# Mutations in a minibinder against MepB

The target was the bacterial protein MepB.

Target sequence: MPSLNTNTPLPEILNVLFDKSSFEVSAFANEPESKEYDACRFKLNGQSIVYRSAKVTPKKAGQFVTFWKRNIEGITEPLHENDPFDFYIISVTSETKRGQFIVPKSILIEKGIVATHAKDGKRGFRVYPPWDAPTSKQAEKTQKWQIEYFVEITSNPNLMHVQQLLSI

Starting binder: GKLTPEEYEEIIAELEKIHDDIAATPAELEYLRKKLEPLVARGSKAAKKLLKAVEDIQNNLEDELGEAYADLFATMDDLKYKHNQ

Predicted starting complex, target first:
Amino acid sequence: MPSLNTNTPLPEILNVLFDKSSFEVSAFANEPESKEYDACRFKLNGQSIVYRSAKVTPKKAGQFVTFWKRNIEGITEPLHENDPFDFYIISVTSETKRGQFIVPKSILIEKGIVATHAKDGKRGFRVYPPWDAPTSKQAEKTQKWQIEYFVEITSNPNLMHVQQLLSI
Amino acid sequence: GKLTPEEYEEIIAELEKIHDDIAATPAELEYLRKKLEPLVARGSKAAKKLLKAVEDIQNNLEDELGEAYADLFATMDDLKYKHNQ
């Protein structure tokens, strides 16, 4: 009898938020691309999630994360508005802090990250958790909008904010 | 395509160096801006012109440098993917 691999957990940071409440996780699958960014997909209360962990990179504030698919020709492309997902969840860590950005597809379209028929998208971008100090006015503007979608992971995370971001 | 293993390794190494330089440029511009600020405060006209130029570069090019970083990263991944086919 086939069974789901219940010993292949979500990335641990997700369990802190989603084990403690009425959240229902289903349909987990690792992705073949961006494995270094812990790429996976799952459903959360029926909503389709694309997940990544961002990486700190040398010499630059913020953290980098990939956000692409690979077409049949083997070439990376931005995700598109017609691709089937509802939210992008991006985990960020430092030596002492953890958090997640929970960003709806509509915002990713508005910010030019997800492509439309009229406008190209991005295959990767930077996220700026609140504990990173941006080094330019443009990075400050980016951090300002991203923080609206941010939840810090502490011993007592703000689960009401998480539910609001996911519209549940 | 038809890159030899040695050509592939050389191209990837050079792209990684360029990718690191793109990533470092915003911090280097900010370092220079901070070194220029006290010279402007002391009245240096040359430092004022340089500070303006650095700030113009920061304000006008930073998003483009970020996009170049992501595009180069993805293009390097395309090369690695095809090489390993």

All structures and binding effects described here were computed, not measured.

## 1. E30T, E62H and D78H

Binder E30 lay against target T135, and binder E62 against target Q138. D78, in binder helix 4, formed salt bridges with target R70 and R123, packed against I75 and T76, and hydrogen-bonded to T76. Adding the three mutations was expected to weaken binding. No reliable pose emerged, and no single mutation could be blamed.

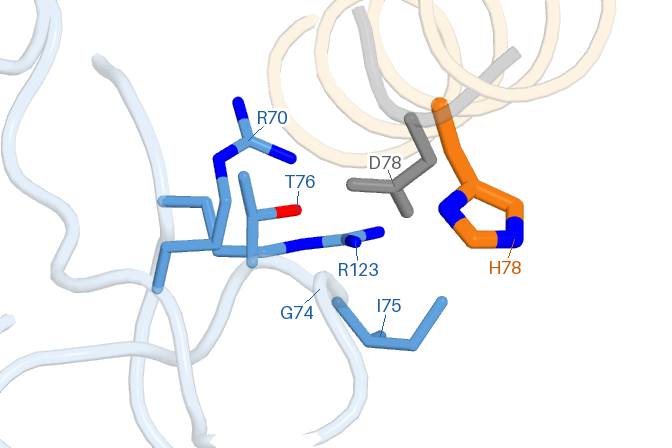
D78H overlaid on the earlier pose near target R70, T76 and R123, with the old side chain gray, the new one orange and target residues blue. These views use one predicted model apiece and draw its polar contacts as dashes; the text counts only contacts that most of the models share.

## 2. D78N

This mutation alone replaced the aspartate bridging target R70 and R123 with its neutral amide. According to the prediction, the variant bound worse than the starting design. Its placement was uncertain, perhaps because this sequence relied on the lost charge.

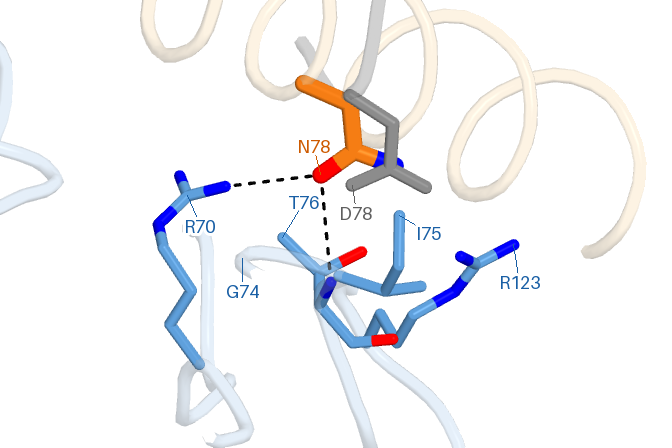
D78N near target R70, T76 and R123.

## 3. D78E

Here the carboxylate facing the same arginines was extended by a methylene. Predicted binding was poorer than that of the starting design, with no dependable pose. Charge alone seemed insufficient, and the extra length may have disturbed the hydrogen bonds to target T76.

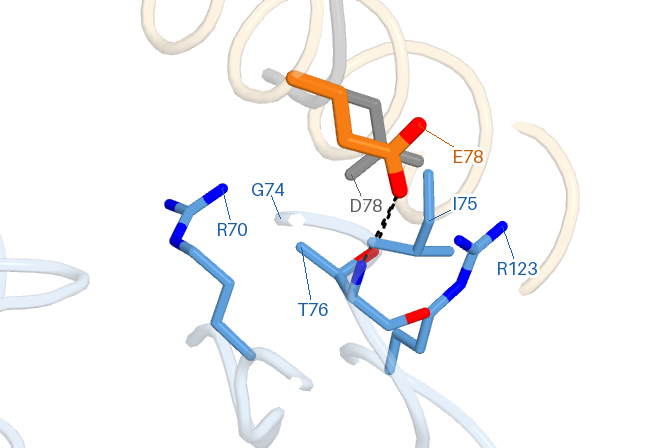
D78E near target R70, T76 and R123.

## 4. A74F, D77T and D78R

Along with D78, this variant changed binder A74, which touched target W68 and R123, and binder D77, which touched W68 and paired with R70 near the like-charged E33. The computed change in binding was a decrease. The complex could not be modelled with confidence; added bulk and a positive charge facing arginines were both plausible causes.

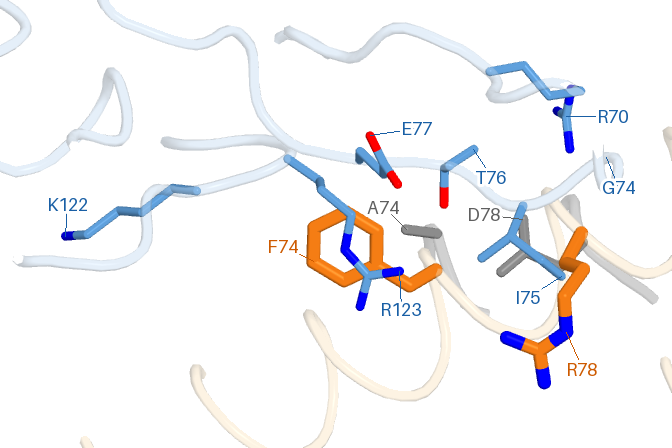
D78R and A74F overlaid on the earlier pose near target R70, T76 and R123.

## 5. P5E, E67D and D78N

P5, in binder helix 1, had no stable target contact, whereas E67, in helix 4, packed and formed a salt bridge with target K122. D78 again became an amide. Introducing these mutations raised predicted affinity, and the variant became the best design so far.

E5 made no lasting contact, and D67 kept the salt bridge. N78 hydrogen-bonded to target R70 and T76 and still packed against I75 and T76. Because D78N alone had fared worse, its effect evidently depended on P5E, E67D or both, in a way the contacts did not explain.

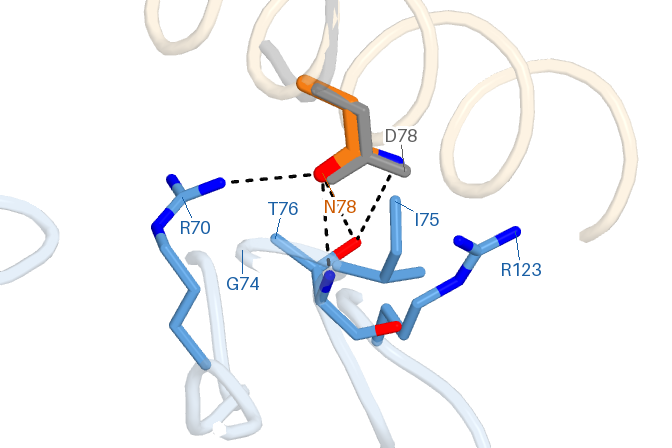
D78N beside target R70, I75, T76 and R123.

## 6. Y69N, D71G and D77N

In binder helix 4, Y69 had rested on target F64, while D71 and D77 paired with target R123 and R70, respectively. Against the best design so far, the mutations were predicted to leave a much poorer binder. No reliable pose was found. Losing aromatic packing, losing charges or placing glycine in the helix could each have contributed.

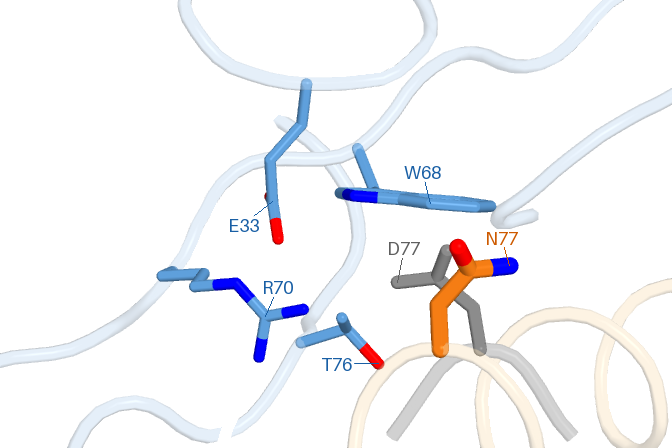
D77N near target E33, W68, R70 and T76.

## 7. L65Q

L65, in the binder loop before helix 4, had no persistent target contact. Adding L65Q was expected to make binding much tighter, and this variant became the best design so far.

Q65 formed a backbone-to-backbone hydrogen bond with target R126 and a hydrogen bond with T142. The pose shifted, bringing binder H19 against target Y37 and K55, with a hydrogen bond to Y37. Binder E30, N59 and E62 lost contacts with target T135, Q138 and S136, respectively. Glutamine, whose side chain can hydrogen-bond as leucine's cannot, probably helped anchor the loop in this arrangement.

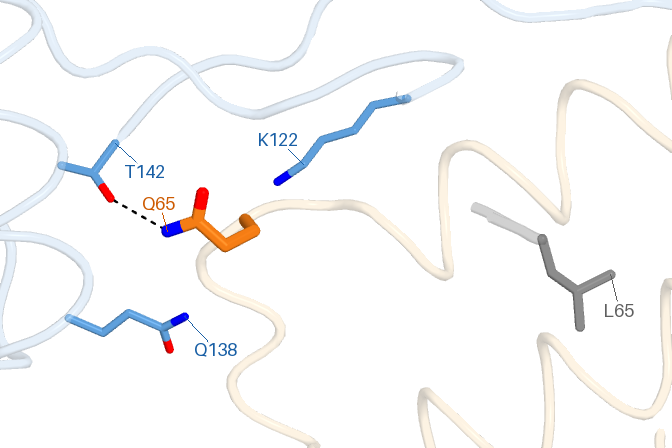
L65Q near target K122, Q138 and T142, with the old binder overlaid on the new pose.

## 8. H19R, A70S and Y81S

H19, in binder helix 1, hydrogen-bonded to target E36 and Y37 and packed against Y37 and K55. In helix 4, A70 touched target F64, R123 and G124, and Y81 lay on target R70 and G74. According to the prediction, the variant bound far worse than the best design so far. Its pose was unresolved, possibly reflecting the lost rings or the new hydroxyl beside F64.

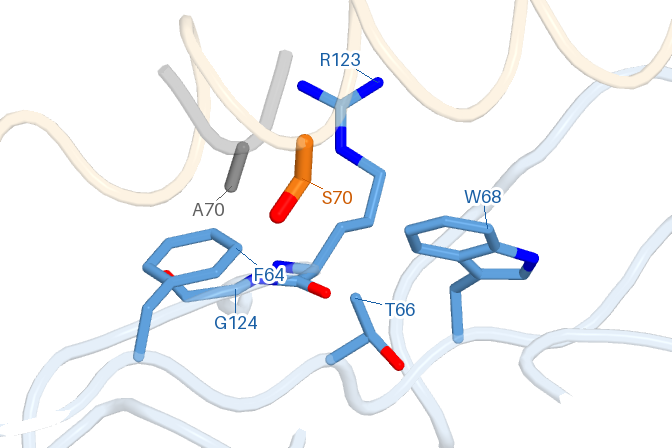
A70S near target F64, R123 and G124.

## 9. A68L

A68, in binder helix 4, made no sustained contact with the target. Modelled binding after A68L was far below that of the best design so far, and no trustworthy pose emerged. The contacts offered no explanation, although leucine might have disturbed the binder's own packing.

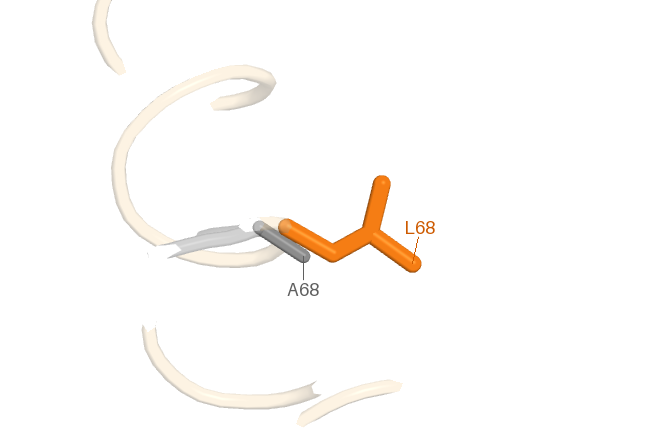
A68L, with no target residue close enough to be drawn.

## 10. K49R, E64D and A68L

Like A68, K49 in binder helix 3 had no stable target contact. Binder loop residue E64 made a backbone hydrogen bond with target Y128 and touched A139. The predicted change in binding was a large decrease, without a reliable pose. A68L alone had done likewise, so little could be learned about the other mutations.

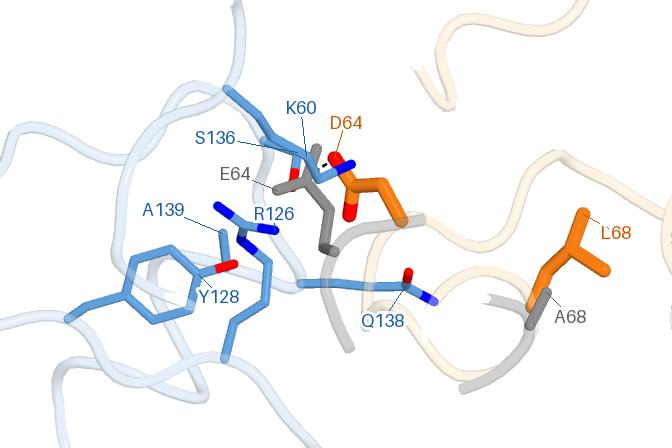
E64D and A68L, shown with target R126, Y128 and A139.

## 11. A70Q

The methyl group of binder A70 sat against target F64, R123 and G124. Introducing A70Q sharply lowered predicted affinity. The binder could not be placed confidently, suggesting that this close approach left little room for a long polar side chain.

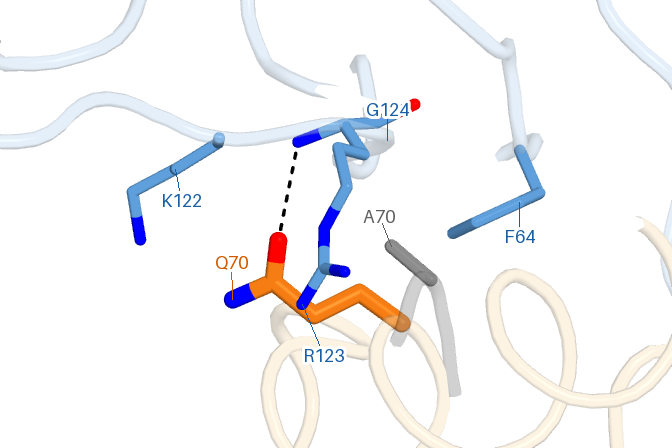
A70Q near target F64, R123 and G124.

## 12. E64Q, A70P and A74N

Binder E64 contacted target Y128 and A139, and A70 lay against target F64. Binder A74 packed against target W68 and R123 and made a backbone hydrogen bond with T76. Against the best design so far, the variant was predicted to be a far poorer binder. No dependable pose resulted. Proline may have distorted helix 4, though its effect was not isolated.

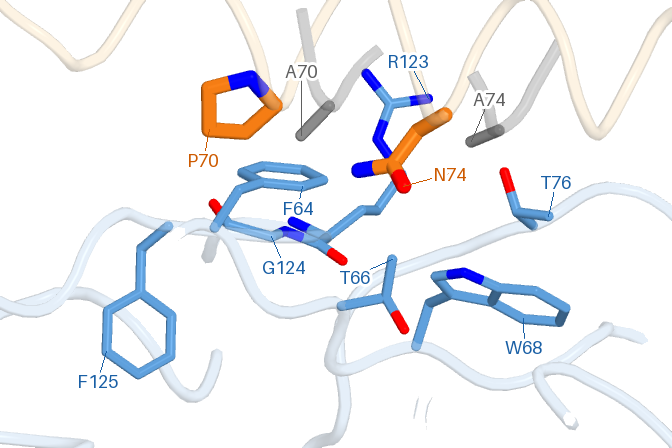
A70P and A74N near target F64, W68, T76 and R123.

## 13. E62A, E64A and K82R

Binder loop residues E62 and E64 made backbone hydrogen bonds with target K60 and Y128, respectively, while K82 in helix 4 only grazed target I75. Adding these mutations was expected to weaken binding greatly. The pose was uncertain. Alanine retains the backbone groups, so altered loop shape or charge might instead have been responsible.

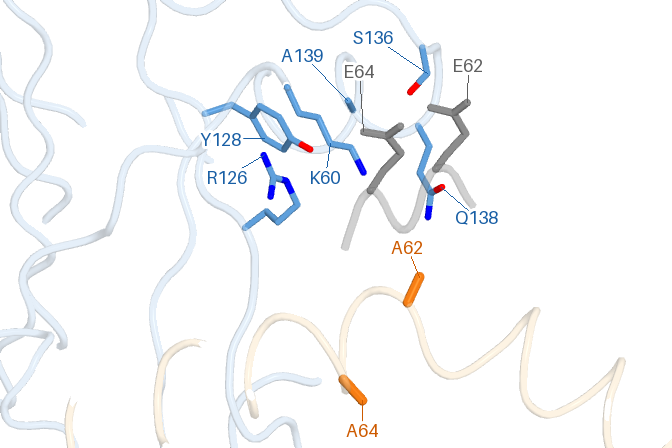
E64A and E62A overlaid on the earlier pose near target K60, Y128 and A139.

## 14. I22T, E64S and A74E

Binder loop residue I22 packed against target T57 and F64, E64 touched target A139, and A74 lay against target W68 and R123. According to the prediction, the variant bound much worse than the best design so far. No convincing pose was obtained; polar replacements at the nonpolar positions 22 and 74 may have spoiled their packing.

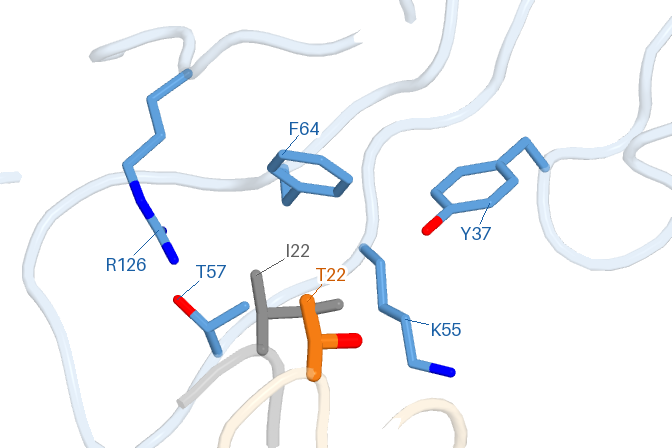
I22T near target Y37, T57 and F64.

## 15. Q65T, A74L and D77Y

Binder Q65 hydrogen-bonded to target R126 and T142, A74 touched W68 and R123, and D77 paired with R70 while touching W68 and T76. Computed binding after these mutations was far worse than that of the best design so far.

T65 merely brushed the target. L74 packed against target W68, T76 and R123, while Y77 touched W68 and hydrogen-bonded to E36 but lacked the salt bridge. Binder D67, A70 and F73 lost packing with target K122, R123 and W68, respectively. The larger side chains may have displaced helix 4 while the loop lost its anchor.

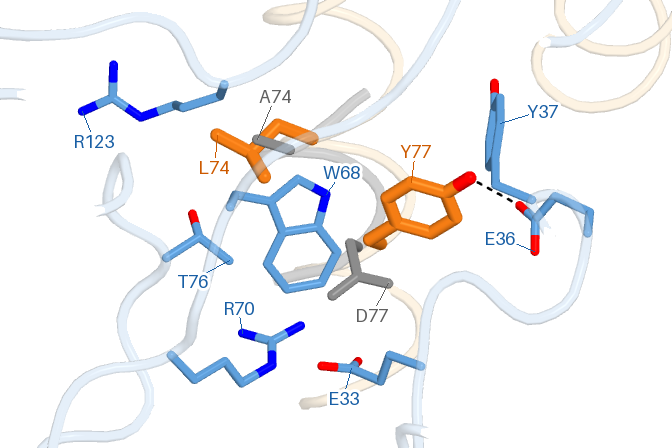
D77Y and A74L near target E36, W68, R70 and R123.

## 16. A74G

This mutation removed the binder methyl group lying against target W68 and R123. The predicted change in binding was a decrease. G74 kept the backbone hydrogen bond with target T76 but not the packing. Binder F73 also lost contact with target W68, and N78 its hydrogen bond to R70, suggesting that the methyl helped seat the helix.

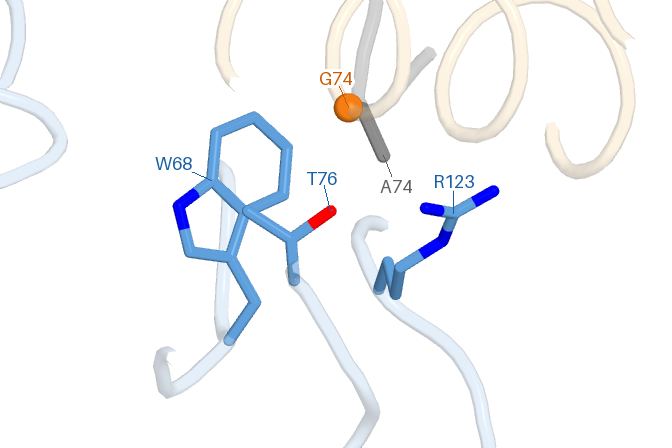
A74G near target W68, T76 and R123.

## 17. D21G, A74D and D77Y

D21, in binder helix 1, lightly touched target T57, P58 and K59. Binder A74 and D77 both contacted target W68, and D77 paired with R70. Introducing the mutations greatly lowered predicted affinity.

G21 remained marginal, D74 took over the salt bridge with target R70, and Y77 made no stable contact. The pose shifted: binder I22, E28 and E62 gained contacts with target R126, K59 and K60, respectively, but H19 left Y37 and D67 lost its salt bridge with K122. The new contacts apparently did not compensate.

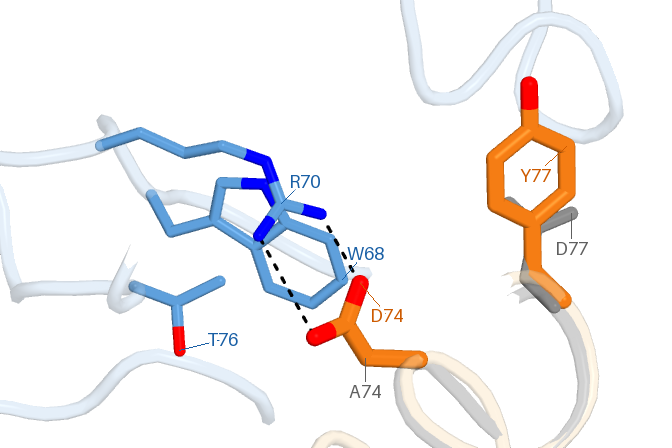
A74D and D77Y near target W68, R70 and T76, with the old binder overlaid on the new pose.

## 18. A74E

Binder A74, nestled against target W68 and R123, was changed alone to glutamate. Against the best design so far, A74E was predicted to leave a much poorer binder. No reliable pose emerged. Despite the nearby arginine, the site seemed too tight for a long, charged side chain.

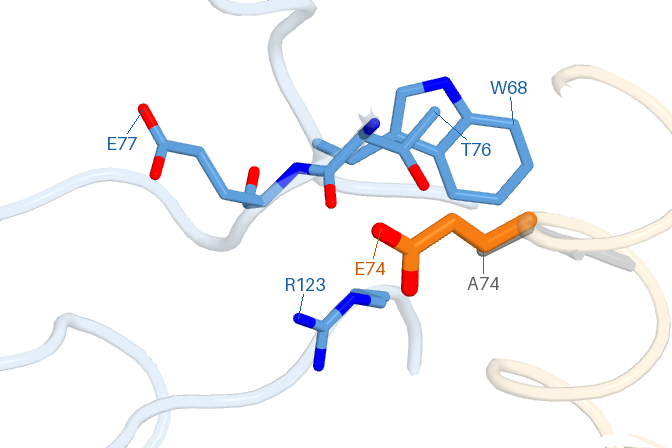
A74E overlaid on the earlier pose near target W68, T76, E77 and R123.

## The best design and what the predictions favored

Variant 7, carrying P5E, L65Q, E67D and D78N, was best overall. It had a confidently modelled interface and was predicted to bind far better than the starting design.

Final binder: GKLTEEEYEEIIAELEKIHDDIAATPAELEYLRKKLEPLVARGSKAAKKLLKAVEDIQNNLEDEQGDAYADLFATMDNLKYKHNQ

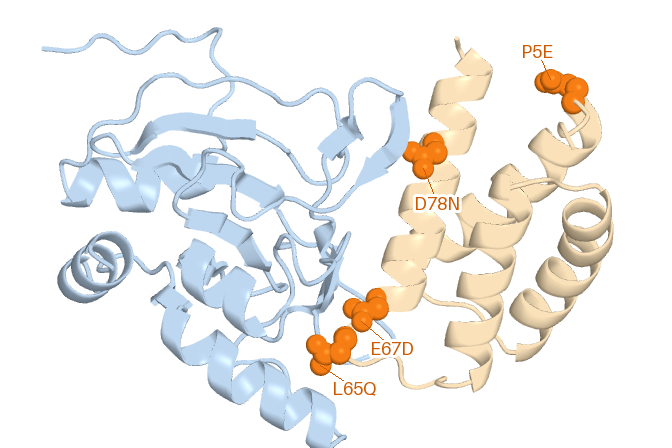
The final complex, with the target pale blue, the binder pale orange and side chains that differ from the start as orange spheres.

Binder helix 4 carried much of the interface. The predictions favored alanine at binder positions 70 and 74, close against target F64, W68 and R123, and retained aromatic F73 on target F64 and W68 and Y81 on target R70 and G74. Acidic binder residues 67, 71 and 77 met target K122, R123 and R70, respectively. Asparagine at 78 hydrogen-bonded to target R70 and T76, but was favored only alongside P5E and E67D.

In the preceding loop, glutamine at 65 gave the clearest single gain, bonding to target R126 and T142, with binder E62 and E64 adding backbone hydrogen bonds. Binder H19 on target Y37 and nonpolar I22 on target F64 extended the interface, although neither was tested alone. The predictions argued against long polar side chains at binder positions 70 and 74, glycine at 74, leucine at 68 and, in the starting sequence, glutamate at 78.